# Side-chain replacements in a nanobody against a Lachnospiraceae transglutaminase domain-containing protein

The nanobody (VHH) covers a surface of helices and adjoining loops on its target, a transglutaminase domain-containing protein from Lachnospiraceae. All structures and outcomes here are computed, so each verdict reflects a predicted interface and not a measured affinity.

Target sequence: MVPGFSGDMEEVNAFARYVYQNYDYTGRLLLSYLPSNVQGQYILQVRLDNPGEIYRMQEAVESELIRFSRTLDGMAERDKVIAINGWIAANAVYDTTLEKSSCYSNIMEGTSTCNGYARAFLALCSYSGIICENVRGYTDGKLHMWNRVKLGDGWEYVDVTWNSMAGSDRWLLVLEARMRMDHVW

Starting nanobody: QVQLVESGGGLVQAGGSLRLSCAASGRSISTYKMAWFRQAPGKEREFVAAVNTKGSTSYADSVKGRFTISRDNAKNTVFLQMNSLKPEDTAVYYCAAPSFRLYGGYPNVERYWGQGTQVTVSS

Predicted structure:
């Protein structure tokens, strides 16, 4: 059981997004909003429908994320990003059933939607000491998710899904102006 | 190094079928995600299908339900079964294997490509 978080609706929503991005590697956390006994305040409750299985899955994916991230120790940050993009792209395939969207499904099962690619990339950046964010938006009118990383004082963008599917690195560490040519956010 | 050689292309009537093969040499494909791409004249190369080492597959929307990728690790070969072919499937088809290796502590991200095999679908 993960302890609850309380706040107004905006605060609870922000925290739910943070939990999904940083702690829900399995995609199995169940979030509920409950009214508190303070007007205008809500409690974000985190529940696990099968804690033993979820725990084992979380440990397994974290172990693999740590293992790969440690092979990058000593590299320059830019080289770490190149390696993370290449490793995910070399091992995962896009889930055309659109059912698998977690970091776990991308890393451990080898398949996911764009959400799983972006979440796996974020997780590996986190274990590698690289500031990274998910970016949600649209490509050709379809919902899509990708990443940006902070290198030095600037942000550079990465779309591992598109790199993997194009068989190239056209969307590896590109500046915002280039990214906005085919990504909308 | 991995060398990839495609075969099985040719001329076929719309509605017909072809089976492409990609023979790999130099290393076992058992440790590689394998993919097919295609390129029509004047267009960019586009993804067709992929299969990873765990057997999970992915298909471009334009070929889903008509094409099937498979691998035979014992024969070091990847296949693309193409059914219900349309003139828009006309292209050079390439077999590919993305590769990730560390050389002296530096990442090396290479993509091995075959020479391609022409598929022409007549109306």
């Amino acid at each position: 059981m993960v302890p609850g978080f309380s706040g107004d609706m905006e605060e609870v929503n922000a925290f739910a997004r943070y939990v999904y991005q940083n702690y829900d590697y399995t995609g199995r956390l169940l979030l509920s909003y409950l009214p508190s006994n303070v007007q205008g305040q809500y409690i974000l409750q985190v529940r696990l429908d099968n804690p033993g299985e979820i725990y084992r899955m979380q440990e397994a994916v974290e172990s693999e994320l740590i293992r790969f991230s440690r092979t990058l120790d000593g590299m320059a940050e830019r080289d770490k990003v190149i390696a993370i993009n290449g490793w995910i792209a070399a091992n995962a395939v896009y889930d055309t059933t659109l059912e698998k969207s977690s970091c776990y499904s991308n890393i451990m099962e080898g398949t996911s939607t764009c959400n799983g690619y972006a979440r796996a990339f974020l997780a590996l950046c986190s274990y590698s000491g690289i500031i990274c964010e998910n970016v949600r938006g649209y490509t050709d009118g379809k919902l899509h998710m990708w990443n940006r990383v902070k290198l030095g004082d600037g942000w550079e963008y990465v779309d591992v899904t598109w790199n993997s599917m194009a068989g190239s690195d056209r969307w590896l560490l590109v500046l915002e102006a280039r990214m906005r040519m085919d990504h909308v956010w | 190094q991995v060398q990839l050689v495609e075969s099985g292309g040719g001329l076929v009537q719309a509605g017909g079928s072809l089976r492409l093969s990609c023979a790999a040499s130099g290393r076992s494909i058992s440790t590689y995600k394998m993919a097919w791409f295609r390129q029509a004249p004047g267009k960019e190369r586009e993804f067709v299908a992929a299969v990873n080492t765990k057997g999970s597959t992915s298909y471009a929307d334009s070929v889903k339900g008509r094409f099937t990728i498979s691998r035979d690790n014992a024969k070091n070969t990847v296949f693309l079964q193409m059914n219900s072919l349309k003139p828009e499937d006309t292209a050079v088809y390439y077999c590919a294997a993305p590769s990730f290796r560390l050389y002296g502590g530096y990442p090396n991200v290479e993509r091995y490509w075959g020479q391609g095999t022409q598929v022409t679908v007549s109306s």

Numbering is sequential along each chain, without an antibody numbering scheme. Initially, the binder's CDR3 lies across the helical patch around target F68, M75 and W87. CDR1 and CDR2 meet target A89–Y94 and E109–T111, while the framework and the end of CDR3 reach target S164–R170. Each step alters the parent, meaning the best design so far, and replaced residues always belong to the binder.

## 1. K33I and R111S

Replacing K33 in CDR1 with isoleucine and R111 in CDR3 with serine sharply decreases predicted affinity. In the parent, K33 hydrogen-bonds to target S164 and the backbone of A89 and A92. R111 bonds to the backbone of target G167 and S168 and forms a salt bridge with D169. The variant has no reliable pose, plausibly because two long, charged donors disappear together.

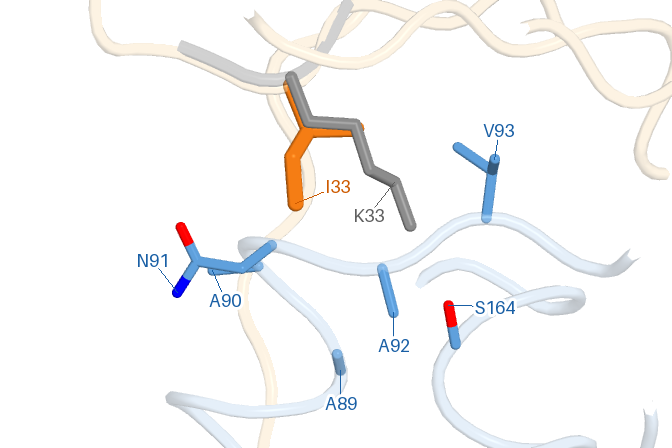
K33I overlaid on the parent's pose near target A89, A92 and S164, with the old side chain gray, the new one orange and target residues blue. Throughout, dashed lines are the polar contacts of just the one model drawn; the text goes by what most predictions agree on, which may be fewer bonds.

## 2. L102E and G105A

The CDR3 replacements L102E and G105A are strongly disfavored by the calculation. L102 rests against target T71 and M75, and G105 only grazes M75. No dependable complex emerges. A carboxylate may suit this largely nonpolar spot poorly, or alanine may restrict a turn that glycine allows.

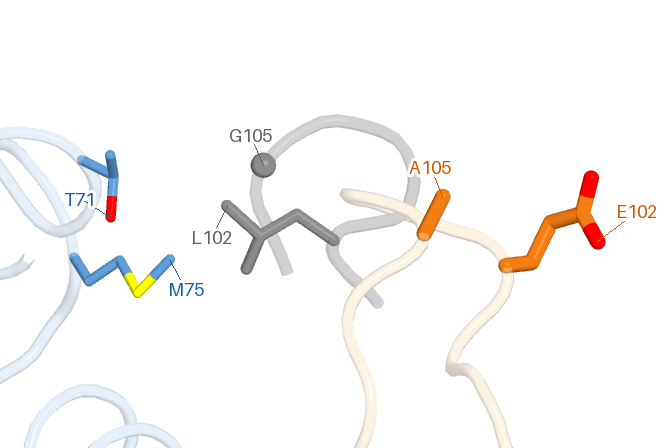
L102E and G105A overlaid on the parent's pose beside target T71 and M75.

## 3. K33G and S58L

With K33G and the CDR2 replacement S58L, predicted affinity falls steeply. S58 contacts target V93 and hydrogen-bonds to the Y94 backbone. Leucine lacks its hydroxyl and glycine lacks the entire lysine side chain, so either could explain why the binder's placement becomes uncertain.

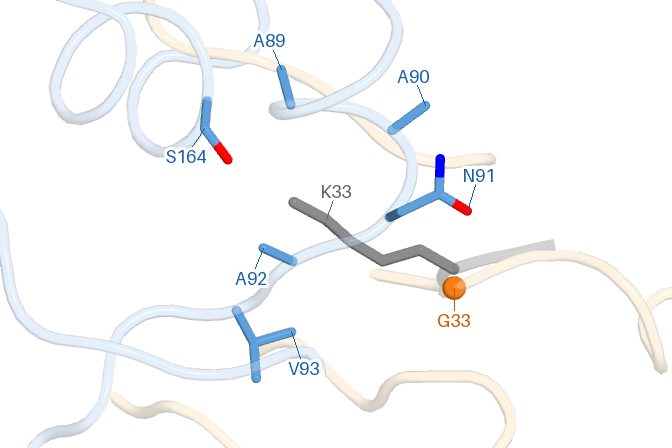
K33G overlaid on the parent's pose near target A89, A92 and S164.

## 4. K33Q and S56R

The calculation heavily disfavors K33Q combined with S56R. S56, in CDR2, sits at the fringe of target V93, E109 and T111. Glutamine can donate hydrogen bonds but is shorter than lysine and uncharged. Without a trustworthy pose, the two effects cannot be separated.

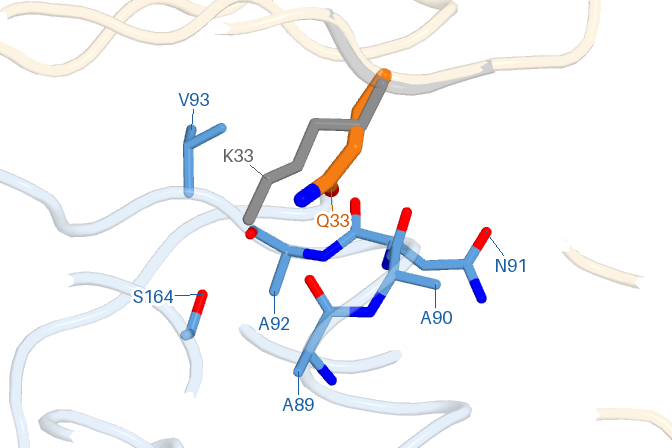
K33Q overlaid on the parent's pose near target A89, A92 and S164.

## 5. K33H and V109I

K33H with V109I also brings a large decrease in predicted affinity and leaves the pose unresolved. V109, in CDR3, lies against target G86, where isoleucine adds bulk. Histidine lacks lysine's flexible reach. Each K33 variant so far loses its pose, suggesting that this lysine anchors the binder, although each carries a second replacement.

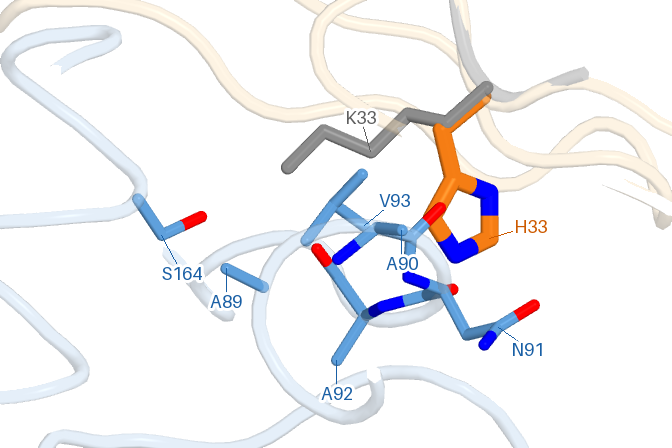
K33H overlaid on the parent's pose near target A89, A92 and S164.

## 6. P107F

On its own, P107F in CDR3 is strongly disfavored. The compact proline nestles against target M75, D79, I82 and A83. The variant cannot be placed with confidence, probably because a phenyl ring needs more room than this surface offers.

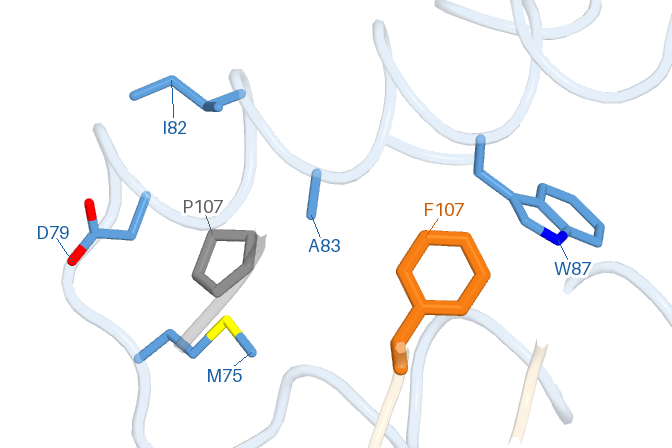
P107F overlaid on the parent's pose near target M75, D79, I82 and A83.

## 7. V51M and Y106V

Predicted affinity is essentially unchanged by V51M in CDR2 and Y106V in CDR3, and the parent is retained. V51 brushes target V93, whereas methionine makes no consistent contact. Position 106 trades a marginal contact with target D79 for one with M75. Both positions appear peripheral.

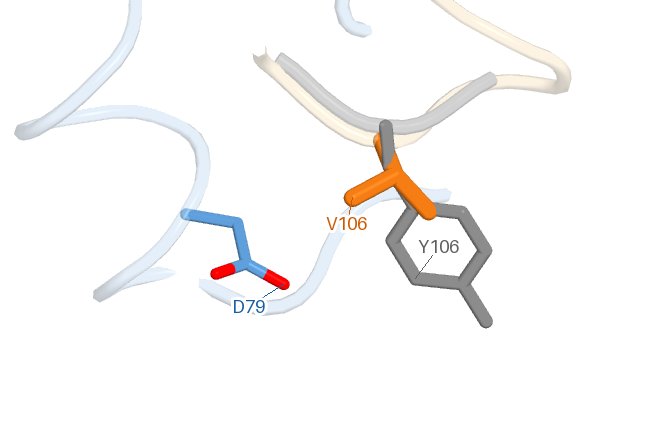
Y106V beside target D79.

## 8. F100T and L102S

The CDR3 pair F100T and L102S lowers predicted affinity greatly. F100 covers target F68, A83, G86 and W87, while L102 contacts T71 and M75. Two small polar groups replace much of the loop's hydrophobic surface at once, which may explain the lack of a reliable pose.

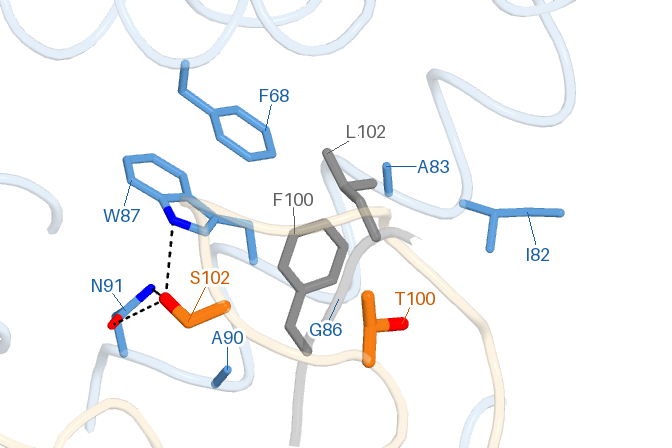
F100T and L102S with target F68, A83, G86 and W87.

## 9. S56R and Y106S

S56R together with Y106S is favored by the calculation and becomes the parent. Where serine barely reached the target, R56 hydrogen-bonds to the E109 backbone and lies against T111. S106 only skims target M75. The contacts point to arginine as the likelier contributor, and its acceptance here casts more suspicion on K33Q in step 4.

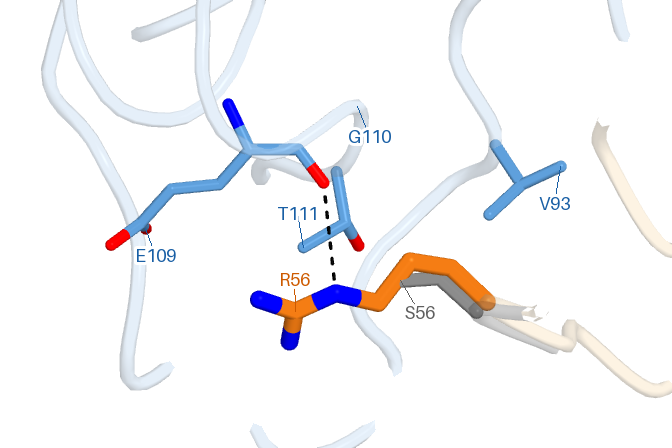
S56R beside target V93, E109, G110 and T111.

## 10. R56Q

Predicted affinity decreases with R56Q. Glutamine keeps both the bond to the target E109 backbone and the contact with T111, so these do not explain the difference. Arginine's positive charge near the acidic E109 may matter, although no salt bridge is modelled.

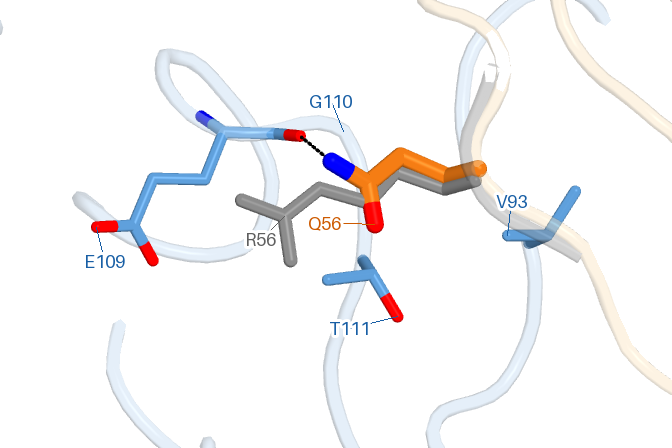
R56Q beside target V93, E109, G110 and T111.

## 11. R56T and V109I

The combination of R56T and V109I is strongly disfavored. T56 contacts target V93 and T111 but loses the hydrogen bond to E109, while I109 meets target G86 as valine did. The result fits a preference for a long, charged donor at position 56, though isoleucine may share the cost.

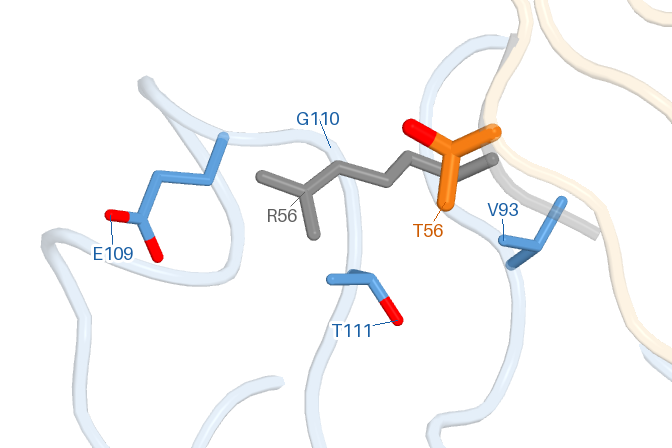
R56T beside target V93, E109, G110 and T111.

## 12. A50K and F100I

A large drop in predicted affinity follows A50K in CDR2 and F100I in CDR3, with no convincing pose. A50 is at the edge of target V93, where a long, charged lysine may be hard to accommodate. Isoleucine also replaces the ring covering target F68 and W87 with a branched chain, so the cause remains open.

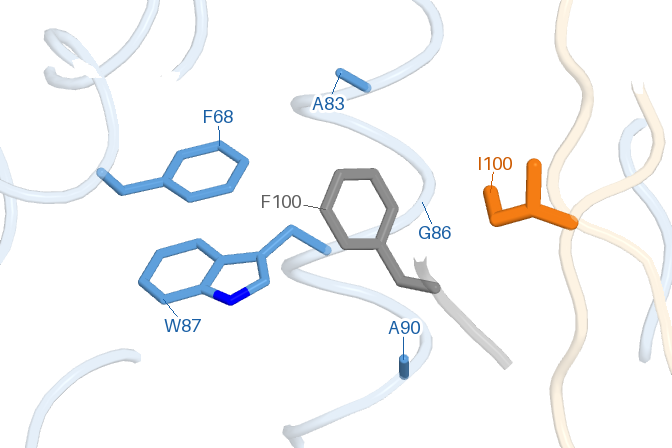
F100I overlaid on the parent's pose near target F68, A83, G86 and W87.

## 13. F100N and G104Q

With F100N and G104Q in CDR3, predicted affinity increases, and both are carried forward. N100 has no stable target contact, while Q104 reaches target T71, which glycine did not. Elsewhere, binder F37, L102 and P107 lose contact with target M165, M75 and A83, respectively. These changes do not readily explain the gain, but the phenylalanine is evidently dispensable in this combination.

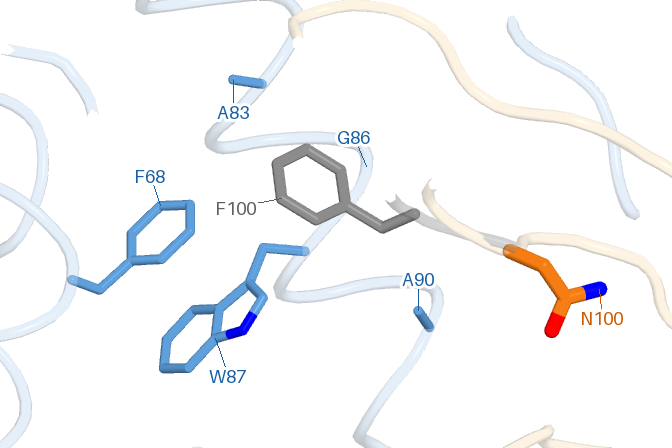
F100N with target F68, A83, G86, W87 and A90.

## 14. P107A

The calculation favors P107A, which joins the parent. Alanine retains target D79 and I82 and gives up M75. Binder K54 gains a hydrogen bond to target N91, while binder S99 and L102 settle against target A90 and W87, respectively. Removing proline's ring may let CDR3 seat better, and a preference for small residues would also fit step 6.

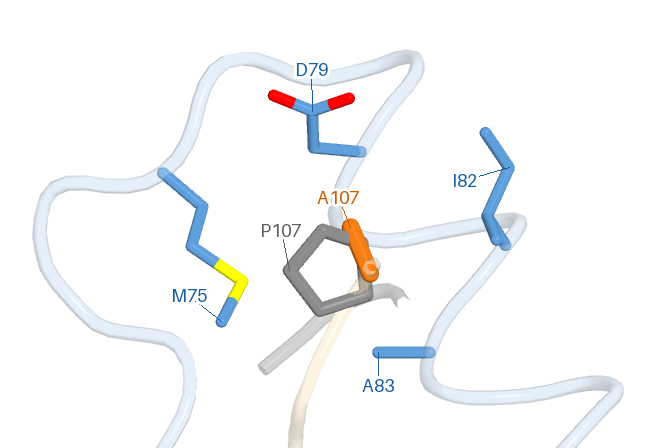
P107A near target M75, D79, I82 and A83.

## 15. P98T and S99F

P98T and S99F in CDR3 markedly decrease predicted affinity. In the parent, P98 hardly reaches target G167, while S99 contacts target A89 and A90 and bonds to the A89 backbone. T98 now meets A90, but F99 only brushes it and loses the bond.

Binder K33, F37 and N100 gain contacts, yet binder L102 leaves target W87 and A90, and the bond from binder K54 to target N91 disappears. The bulky ring or the loss of proline may shift the loop.

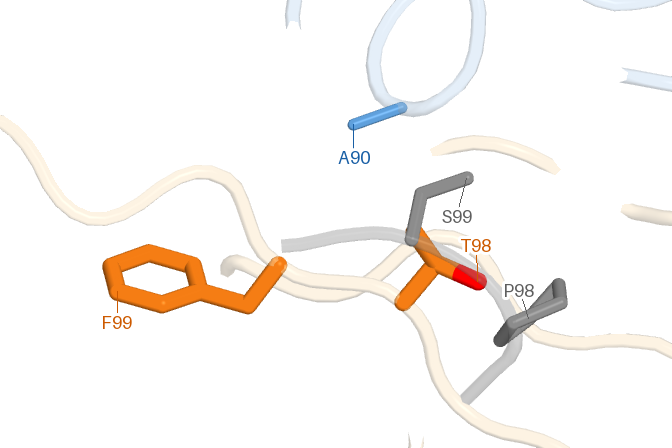
S99F and P98T near target A90, with the parent overlaid on the variant's pose.

## 16. Y59L

The calculation is indifferent to Y59L in CDR2, so the parent stands. Tyrosine and leucine both make only glancing contact with target T96, suggesting that the aromatic ring contributes little.

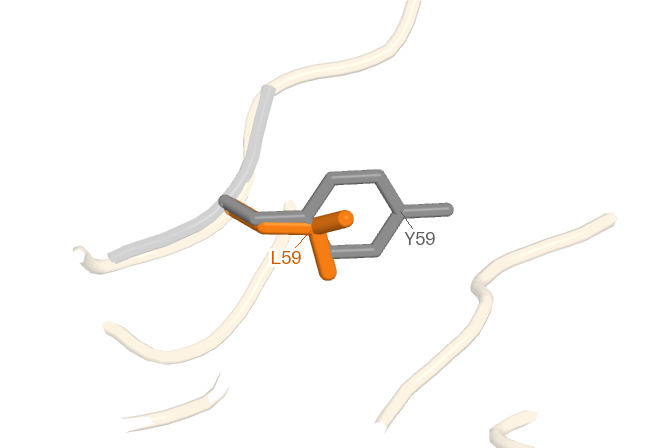
Y59L, with no target residue close enough to be drawn.

## 17. N52E and R56W

The CDR2 replacements N52E and R56W are heavily disfavored, and no reliable pose remains. N52 contacts target V93 and hydrogen-bonds to the backbone of N91 and G110. Glutamate cannot donate such bonds and adds negative charge near target E109, while tryptophan removes arginine's positive charge. Either could disrupt this patch.

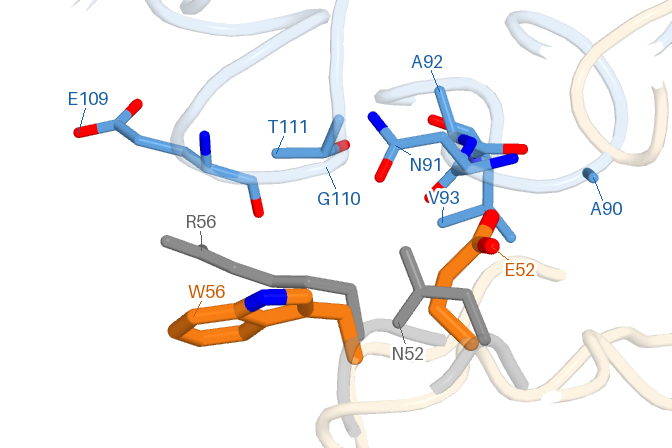
R56W and N52E overlaid on the parent's pose near target N91, V93, E109 and G110.

## The final design and what the target favors

The best design, from step 14, carries S56R, F100N, G104Q, Y106S and P107A. Its predicted affinity is far above that of the start, and its interface is modelled with confidence.

Final nanobody: QVQLVESGGGLVQAGGSLRLSCAASGRSISTYKMAWFRQAPGKEREFVAAVNTKGRTSYADSVKGRFTISRDNAKNTVFLQMNSLKPEDTAVYYCAAPSNRLYQGSANVERYWGQGTQVTVSS

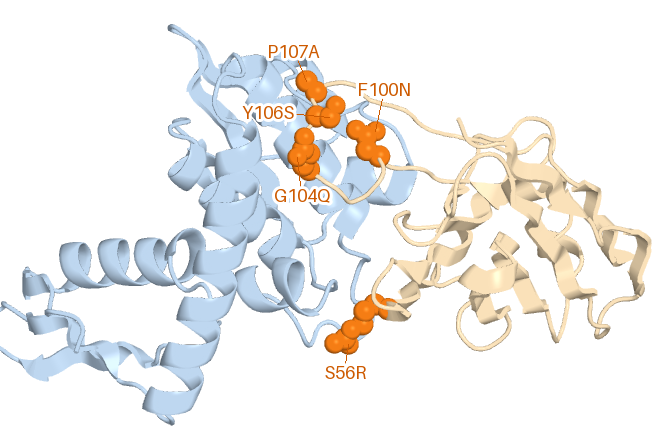
The final complex, with the target pale blue, the binder pale orange and side chains that differ from the start as orange spheres.

The predictions favor hydrogen-bond donors facing the target's exposed backbone. Binder K33 serves target A89 and A92, N52 serves N91 and G110, S58 serves Y94, and S99 serves A89. Near target E109, binder position 56 does better with arginine than with glutamine. Salt bridges from binder R111 and E44 hold target D169 and R170, and binder F37 and F47 cover target M165, although none of these four is tested alone.

On the helices, the favored arrangement has hydrophobic binder L102 against target W87, Q104 at target T71 and a small alanine at binder position 107 beside target D79 and I82. The calculations argue against a bulky ring at 107 and, less directly because those replacements come in pairs, against replacing K33, making position 102 polar, enlarging S99 or putting an acid at 52.